Mutating a minibinder against an Akanthomyces cell wall galactomannoprotein

The surface this binder covered on the Akanthomyces cell wall galactomannoprotein combined helices with adjoining loops, and presented a mix of small, aromatic and charged side chains. The binder was a helical miniprotein of 94 residues. All structures and binding outcomes here were predicted by computer, and none was measured.

Target sequence: MVSYTSLCIAMGLLSLTSATPLAKHQAQGLSASSILVKKDTEVVEAAAAFKCQIQTGTNVFRPHLAGWNPTKQEVEMAVTAWLNEVCTVNDFLNSKGTSLAVATAWATDEPNELAILSAVKGLSKEGQNAAAVLRANFPSVLGNLDNIKTGSAPTKDASAAINFDRCCQVVPSVAVLVDAAVKATGAFGGVAPKPEYPNVCSRFECSVASI

Starting binder: MDEKDFEFLIERLRKIFKNYDPDDVFEVVLGNGLSKEVKKELLKEFRKLVKNGKSEKDYEKLKKLIKKKAGSQLSDEQVDLGIKILKELLKDKK

Backbone model:
């Protein structure tokens, strides 16, 4: 059943600003009080089940700086933006209505979010390795989106290559890096939201990752 | 959004849209949230704006039309921001 949880997470960019009059007192939509009210495994799963908002140019979560050692708030903004970009690309690849132009635009921005999270001081080795996997694989994803745009490859073949790479390499590595950045900074109260996988991922038998 | 945040946003979007034509820029900035019929009408007016040299008057006309035709799909604030973004991104594309 679809719930208002996605709206709160969308506005949850919001989650630092969403309680309208009270945002000025407590800018914590996913605050400690929210966590205390829902203190069981369902709270963890609800937070982990990030509900994406399809990105537009006027509804983008944008960290102010991509400098060295981003703050907790900058990490929260970059993660929120990145997970929304991931599901925007998913929506295109799942043929749910997002155009190639939109999907390509936000896939092109994913390396910027990678750069922000990679600058976090104290990233675990697992997070650093995930960042390296992402840097190695983004050119292939972007190249295959361009192949669809130009007609340089059949759309089915390029889409399958994108899906395989994202299912087996890219999205799992986003999850690992996001978790590492969240833990290093205390973003989201230390509980990382998880990227949404494309539906097709259940069809792949990915090789055991050497991460 | 303060001016520094907007400048960072625009710099990022210029990299994203480096190889996009104006129609694709419109689609990503404003068009994605619009119904097919409304988008078709607004894209036609947007194309006129691009051909006419992208004057401030043309942007104001487009802004008012979007608010009128798409007010249930985009807030006034989203339209204002979207037009501001379009003006910056299209400034150097001709």
């Amino acid at each position: 059943m679809v719930s208002y949880t996605s709206l709160c997470i969308a506005m949850g960019l919001l989650s630092l600003t969403s309680a309208t009059p009270l945002a000025k007192h407590q800018a914590q939509g996913l605050s400690a009080s929210s966590i205390l009210v829902k203190k069981d495994t369902e709270v963890v799963e609800a937070a982990a089940a990030f509900k994406c908002q399809i990105q537009t140019g006027t509804n983008v979560f944008r960290p102010h700086l991509a400098g060295w050692n981003p703050t907790k708030q900058e990490v929260e903004m970059a993660v929120t933006a990145w997970l929304n970009e991931v599901c925007t690309v998913n929506d295109f690849l799942n043929s749910k209505g997002t155009s190639l132009a939109v999907a390509t635009a936000w896939a092109t921005d994913e390396p910027n979010e990678l750069a922000i999270l990679s600058a976090v001081k104290g990233l675990s080795k697992e997070g650093q390795n995930a960042a390296a996997v992402l840097r190695a694989n983004f050119p292939s994803v972007l190249g295959n989106l361009d192949n669809i745009k130009t007609g340089s490859a059949p759309t089915k073949d390029a889409s399958a290559a994108i899906n395989f790479d994202r299912c087996c390499q890219v999205v799992p590595s986003v999850a690992v890096l996001v978790d590492a950045a969240v833990k290093a900074t205390g973003a989201f109260g230390g509980v990382a939201p998880k990227p949404e996988y494309p539906n097709v991922c259940s069809r792949f038998e990915c090789s055991v990752a050497s991460i | 959004m303060d001016e520094k945040d907007f400048e960072f946003l625009i710099e990022r979007l210029r990299k994203i849209f480096k190889n996009y034509d104006p129609d694709d820029v419109f689609e990503v900035v404003l068009g994605n949230g619009l119904s097919k019929e409304v988008k078709k009408e607004l894209l036609k007016e947007f194309r006129k704006l691009v051909k006419n040299g992208k004057s401030e008057k043309d942007y104001e006309k487009l802004k008012k039309l979007i608010k009128k035709k798409a007010g249930s799909q985009l807030s006034d604030e989203q339209v204002d921001l979207g037009i501001k973004i379009l003006k910056e991104l299209l400034k150097d594309k001709k």

Each variant was made from the best design so far, and every mutation was in the binder.

1. p.Met1Trp replaced an N-terminal methionine that had no lasting contact with the target. Given this mutation, the variant was expected to bind better than the starting design, and it was carried forward. The binder shifted, Trp1 lay against target Arg62 and Pro63, and binder Val28 reached target Phe61. The broad indole ring probably offered that target loop a packing surface that flexible methionine had not.

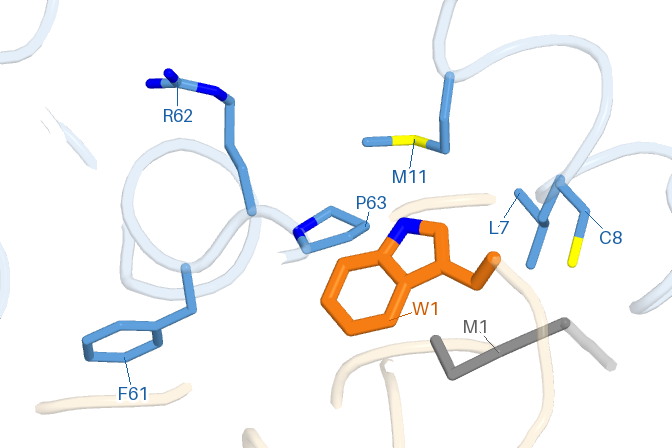
p.Met1Trp near target Phe61, Arg62 and Pro63, with the old side chain gray, the new one orange and target residues blue. In every panel, a dashed line is a polar contact in that particular model; the description keeps to bonds found in a majority of the models.

2. p.Leu9Lys changed a helix 1 leucine that rested on target Phe61. Compared with the best design so far, the predicted outcome was a large loss. Lys9 still met Phe61, but the binder moved, separating its Trp1 from target Pro63 and its Val28 from Phe61. In this pose the lysine formed no salt bridge, so an unpaired charge beside a hydrophobic patch may have been the cost.

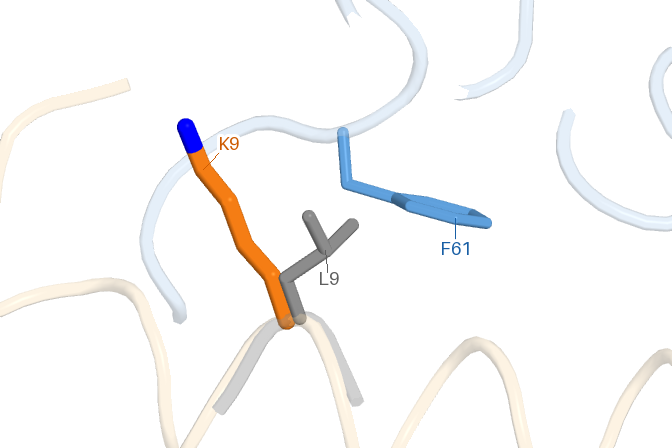
p.Leu9Lys beside target Phe61, with the old binder laid onto the new pose.

3. p.Glu3Val + p.Glu27Asn + p.Gln78Lys involved three helices. Glu3 had no steady partner, Glu27 grazed target Ser99 and Val102, and Gln78 touched target Thr58 and hydrogen-bonded to Asn59. The prediction came back far worse than for the best design so far. The binder could not be placed reliably, so losing the Gln78 hydrogen bond was only one possible cause.

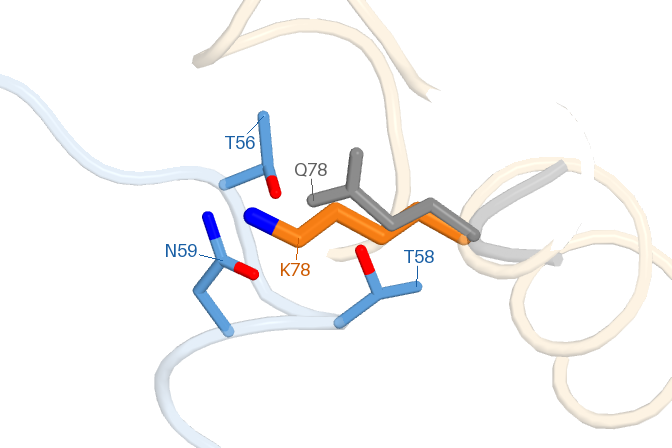
p.Gln78Lys laid onto the earlier pose, near target Thr56, Thr58 and Asn59.

4. p.Glu3Gly + p.Asp24Tyr + p.Val29Gln altered the noncontacting Glu3 and two helix 2 residues: Asp24, which lay on target Ala101, and Val29, whose backbone hydrogen-bonded to that of target Gly57. The variant was expected to fall far short of the best design so far. No dependable pose emerged. Glycine can weaken a helix, and tyrosine or glutamine might have crowded the interface, but these effects could not be separated.

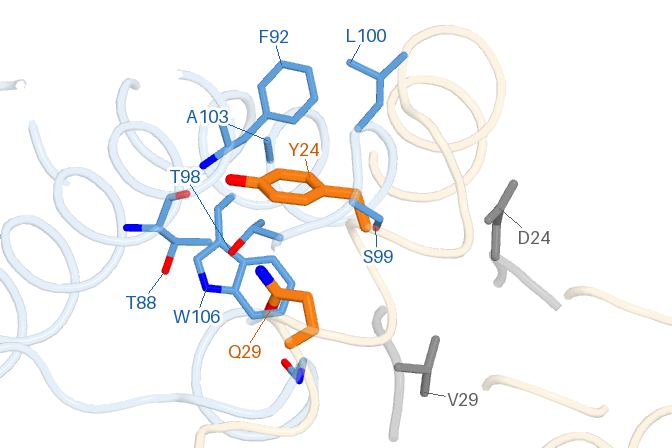
p.Asp24Tyr + p.Val29Gln laid onto the earlier pose, with target Gly57, Ser99, Leu100 and Trp106.

5. In p.Phe8Asp + p.Val29Ile + p.Leu30Ile + p.Leu62Phe, the old Phe8 had touched target His64, Val29 had bonded to the target Gly57 backbone, and Leu30 had brushed target Thr56 and Thr58. Binder Leu62 had no regular contact. The predicted outcome was a gain over the best design so far, and all four mutations were kept. Ile29 now packed against target Phe61, Ile30 only grazed Thr56, and Asp8 and Phe62 had no steady target partner. Isoleucine's extra carbon plausibly improved the fit around Phe61, although no variant isolated it.

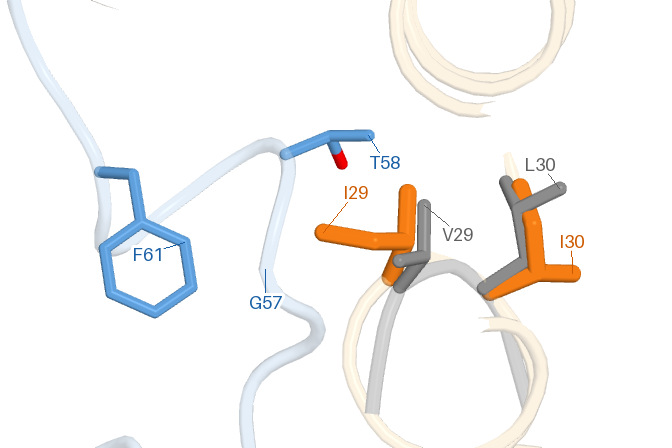
p.Val29Ile + p.Leu30Ile beside target Gly57, Thr58 and Phe61.

6. p.Tyr20Lys replaced a loop tyrosine that sat on target Ala101 and hydrogen-bonded to the backbones of Ala101 and Ala105. Against the best design so far, predicted binding was far worse. No reliable complex was obtained. This single change suggested that the alanine-rich target helix suited a broad ring much better than a flexible, charged chain.

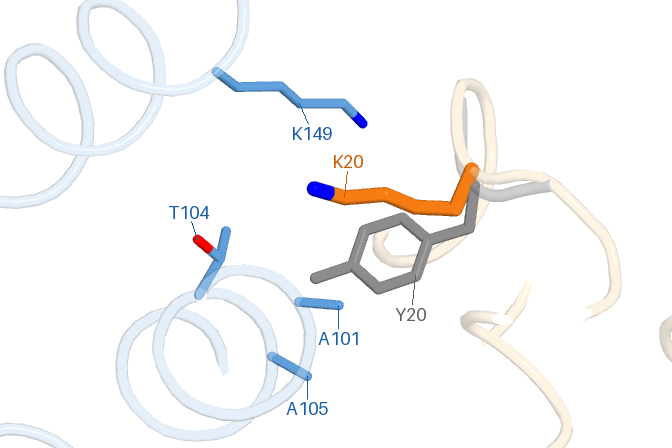
p.Tyr20Lys laid onto the earlier pose, near target Ala101, Thr104, Ala105 and Lys149.

7. p.Val28Asn changed a helix 2 valine nestled among target Phe61, Val102, Ala105 and Trp106, with a backbone hydrogen bond to Gly57. With this mutation, the variant was expected to bind far less well than the best design so far. It had no trustworthy pose. Asparagine is close to valine in size, so the likely problem was burying a polar amide among nonpolar side chains.

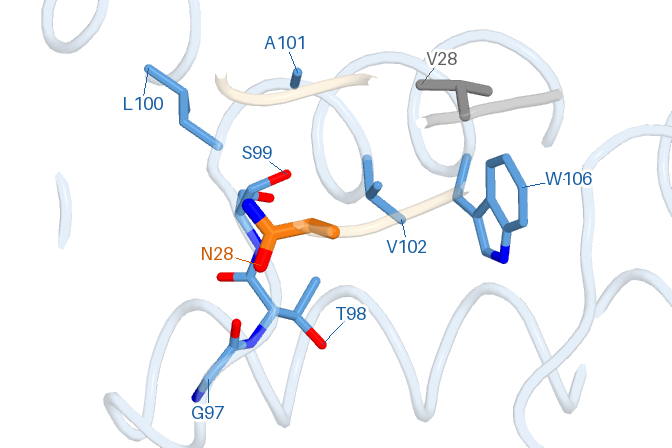
p.Val28Asn laid onto the earlier pose, near target Ala101, Val102 and Trp106.

8. p.Leu9Lys + p.Tyr20Phe + p.Lys84Arg changed the leucine on target Phe61 and Arg62, the tyrosine bonded to target Ala101 and Ala105, and a lysine without steady contact. Relative to the best design so far, the modelled outcome was a gain, and all three mutations were carried forward. In a shifted pose, Lys9 touched target Phe61 and Asn112 and formed salt bridges with Asp109 and Glu113, while binder Arg12 gave up its bridge to Asp109. Phe20 lay across target Leu100, Ala101, Thr104 and Lys149, and Arg84 stayed unengaged. Binder Asp2 and Asp5 also gained hydrogen bonds to the target His64 backbone. Unlike in variant 2, Lys9 had acidic partners. Removing the tyrosine hydroxyl may have freed the binder to move, but the mutations inherited from variant 5 could also have mattered.

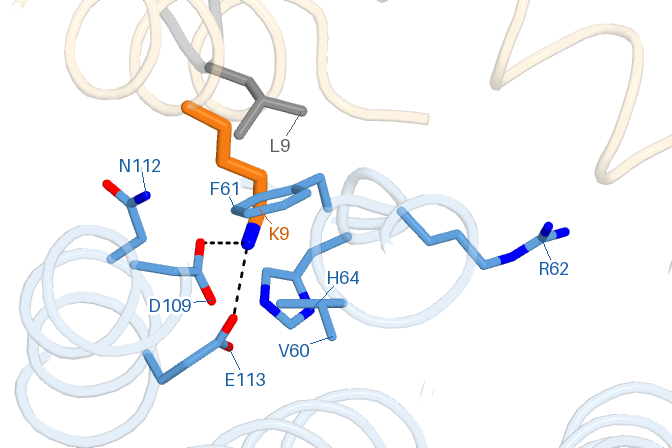
p.Leu9Lys with target Phe61, Asp109, Asn112 and Glu113, the old binder laid onto the new pose.

9. p.Phe6Trp + p.Leu13Gly + p.Glu77Val changed three contacting residues: Phe6 on target Pro63, Leu13 on target Phe61 and Ala105, and Glu77, paired with target Arg62. The prediction was worse than for the best design so far. The binder shifted, Trp6 and Val77 made no lasting contact, and Gly13 hardly reached Phe61. Binder Arg12 regained salt bridges to target Asp109 and Glu113, apparently too little to offset the lost packing and the broken Arg62 pair.

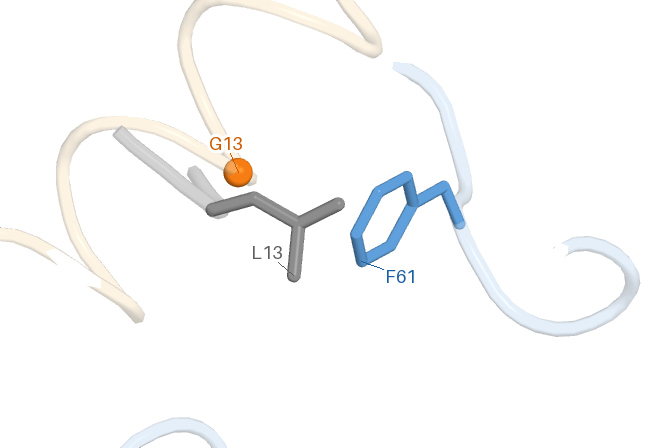
p.Leu13Gly beside target Phe61, with the old binder laid onto the new pose.

10. p.Phe6Val + p.Lys9Asp + p.Asn19Tyr replaced the ring on target Pro63, the lysine bridging target Asp109 and Glu113, and an asparagine hydrogen-bonded to target Asp146 and Lys149. The variant was expected to fall short of the best design so far. In the shifted pose, Asp9 paired with target Arg62 instead, Val6 only skimmed Phe61, and Tyr19 lost contact. Reversing the charge near the target's acidic pair probably hurt, though either other mutation could have contributed.

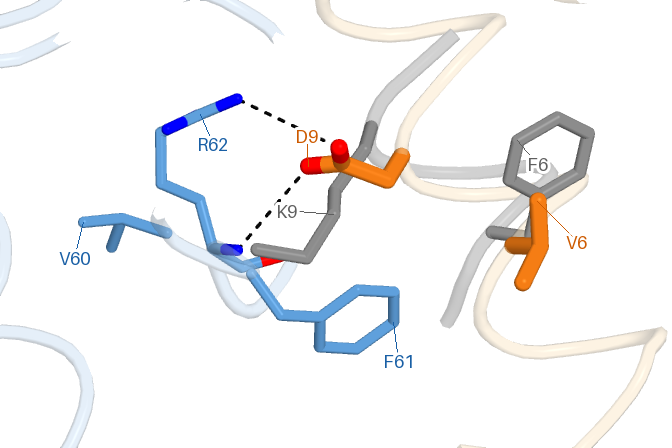
p.Phe6Val + p.Lys9Asp near target Val60, Phe61 and Arg62, the old binder laid onto the new pose.

11. p.Ser35Trp changed a loop serine with no stable target contact. Set against the best design so far, the computed outcome was a large loss. Trp35 made no steady contact either, yet the binder moved and its N-terminus lost contacts with target Pro63, His64 and Ala66. Contacts at position 35 did not explain this, and an effect on the binder's own loop was one possibility.

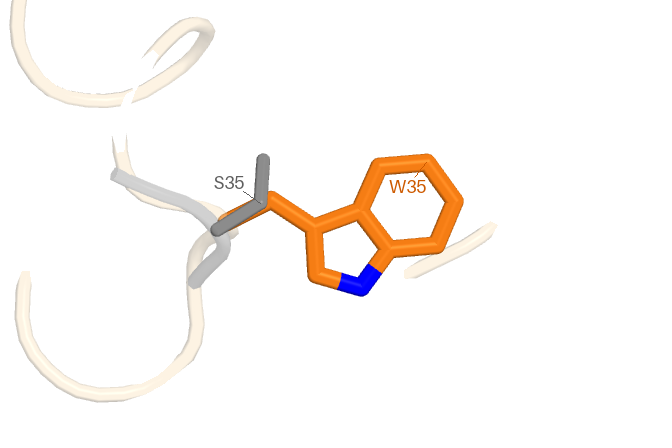
p.Ser35Trp, with the old binder laid onto the new pose and no target residue near enough to draw.

12. In p.Asp2Tyr + p.Leu13Ile + p.Phe20Asn + p.Val28Ser, the old Asp2 had held target His64 and Ala66, while Leu13, Phe20 and Val28 together had covered target Phe61 and the helix face from Leu100 to Trp106. Predicted binding came out far worse than for the best design so far. No credible placement was found. Making positions 20 and 28 polar was the likeliest cause, in line with variants 6 and 7.

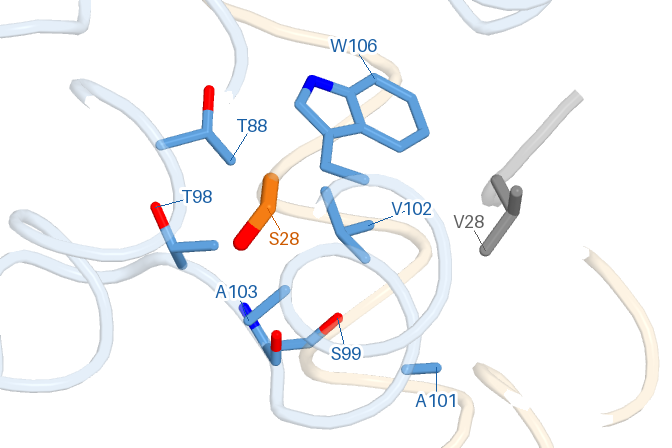
p.Val28Ser laid onto the earlier pose, near target Ala101, Val102 and Trp106.

13. p.Lys9Arg + p.Arg12Asp + p.Asn19His + p.Leu81Val altered the lysine at the target's acidic pair, an arginine on target Thr108, Pro111 and Asn112, the asparagine at target Asp146 and Lys149, and a leucine on target Thr58, Arg62 and Pro63. The variant was expected to bind less well than the best design so far. Arg9 bridged to Asp109 but not Glu113, Asp12 disengaged, His19 kept only a backbone bond to Lys149, and Val81 reached only Thr58. Several modest losses probably added up, despite new contacts from binder Trp1.

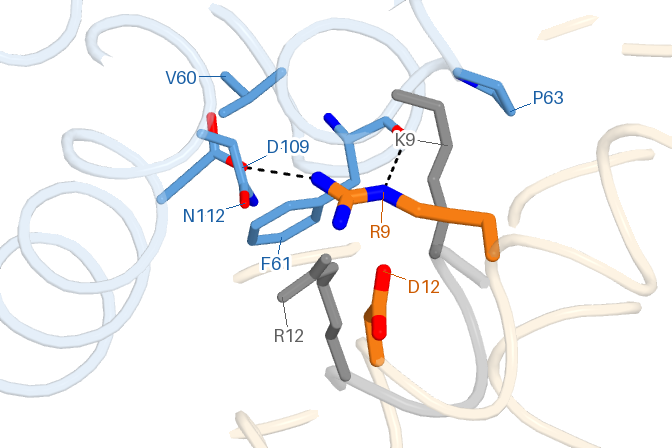
p.Lys9Arg + p.Arg12Asp near target Phe61, Pro63, Asp109 and Asn112, the old binder laid onto the new pose.

14. p.Gly33Val replaced a loop glycine that just reached target Ile54. With the best design so far as the reference, the predicted outcome was a loss. Val33 packed against target Thr56, but the binder shifted and its Asp2 and Asp5 lost their hydrogen bonds to target His64. The branched side chain may have pushed the binder aside or restricted the loop.

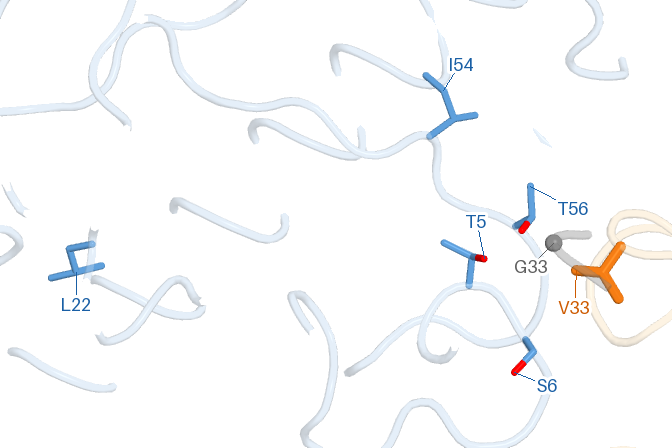
p.Gly33Val near target Ile54 and Thr56.

15. p.Asp5Ser + p.Val28Ala + p.Gly33Ser + p.Gln73Trp changed the aspartate bonded to target His64, the valine against target Phe61 and Trp106, the glycine near target Ile54, and a noncontacting glutamine. Versus the best design so far, the prediction was far worse. The pose was too uncertain to interpret. Alanine may have underfilled the Val28 site, but its effect was not isolated.

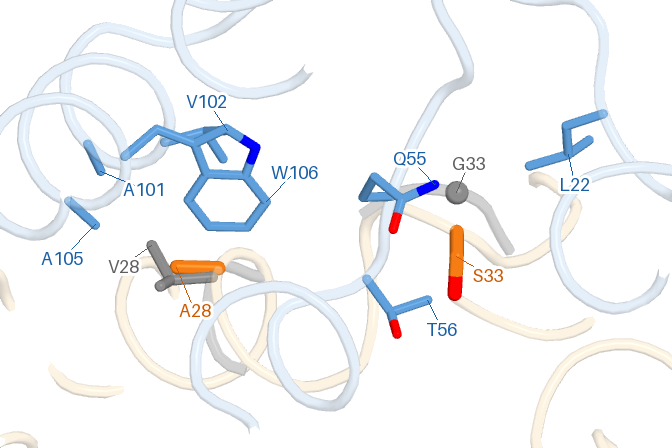
p.Val28Ala + p.Gly33Ser laid onto the earlier pose, near target Gln55, Thr56, Val102 and Trp106.

16. In p.Asp5Glu + p.Leu13Thr + p.Ile30Leu + p.Leu74Tyr, the old Asp5 had bonded to target His64, Leu13 had covered target Phe61 and Ala105, Ile30 had grazed target Thr56 and Thr58, and Leu74 had rested on Thr56. The variant was expected to trail the best design so far by a wide margin. It adopted a different pose, with Tyr74 on target Met11 and Gly12, Leu30 brushing Met11, and Glu5 unengaged. Thr13 retained Phe61 but not Ala105. The new contacts apparently made a poor substitute for the old arrangement.

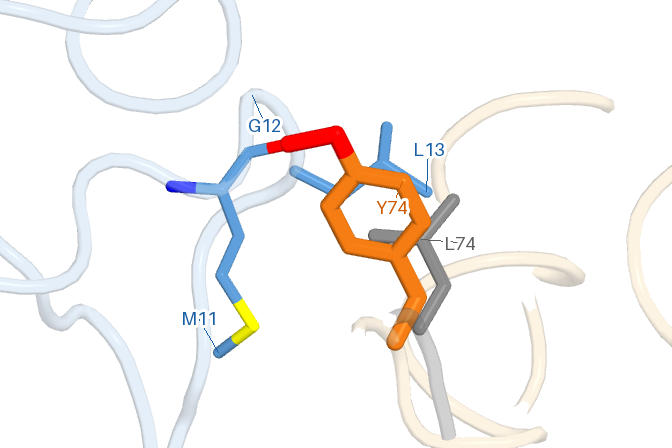
p.Leu74Tyr near target Met11, Gly12 and Leu13, the old binder laid onto the new pose.

17. p.Leu13Arg + p.Ile16Val + p.Leu81Lys changed Leu13 on target Phe61 and Ala105, Ile16 on target Thr104, Ala105 and Thr108, and Leu81 on target Thr58, Arg62 and Pro63. The modelled outcome was a large loss relative to the best design so far. The binder shifted, and Arg13 stayed on Phe61 and hydrogen-bonded to the target Gly57 backbone but left Ala105. Val16 lost Thr104, and Lys81 scarcely met Thr58. Putting charges at two hydrophobic packing positions was a plausible cause.

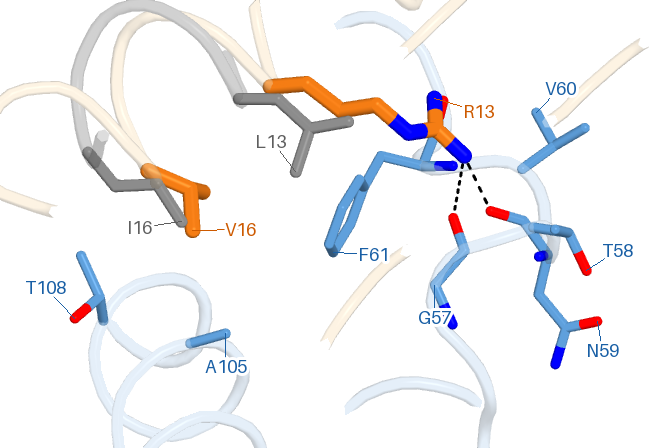
p.Leu13Arg + p.Ile16Val near target Gly57, Phe61, Ala105 and Thr108, the old binder laid onto the new pose.

The best design overall was variant 8, predicted to bind far better than the start. It carried p.Met1Trp + p.Phe8Asp + p.Leu9Lys + p.Tyr20Phe + p.Val29Ile + p.Leu30Ile + p.Leu62Phe + p.Lys84Arg.

Final binder: WDEKDFEDKIERLRKIFKNFDPDDVFEVIIGNGLSKEVKKELLKEFRKLVKNGKSEKDYEKFKKLIKKKAGSQLSDEQVDLGIRILKELLKDKK

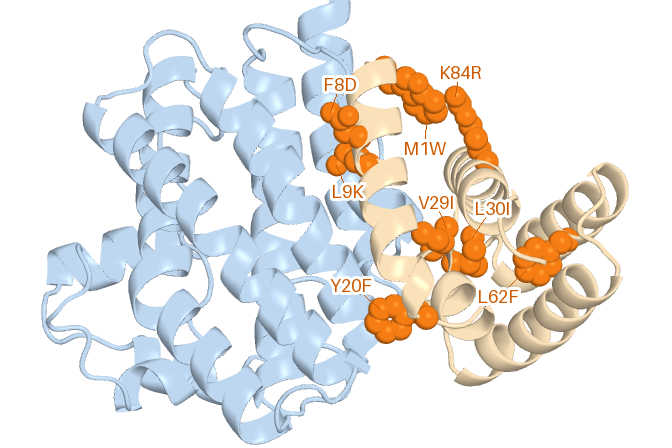
The final complex, with the target pale blue, the binder pale orange and side chains that differ from the start as orange spheres.

The predictions favored a hydrophobic center over target Phe61 and the helix face from Ala101 to Thr108, built from aliphatic binder residues Leu13, Ile16, Val28 and Ile29 and an aromatic ring at position 20. At the target loop from Arg62 to Ala66, they favored designs with binder Trp1, Phe6 and Leu81 for packing, Asp2 and Asp5 for hydrogen bonds, and Glu77 for a salt bridge. Binder Asn19 and Gln78 supplied further hydrogen bonds. Lysine at position 9 was favored only in a design where it reached target Asp109 and Glu113.

Among the contacting positions, the evidence was cleanest for 1, 20 and 28, each of which was mutated alone. The predictions argued against lysine at 20, a polar side chain at 28, and added bulk at loop positions 33 and 35. Less directly, they disfavored acidic residues at 9 and 12, and smaller or charged replacements for the leucines at 13 and 81.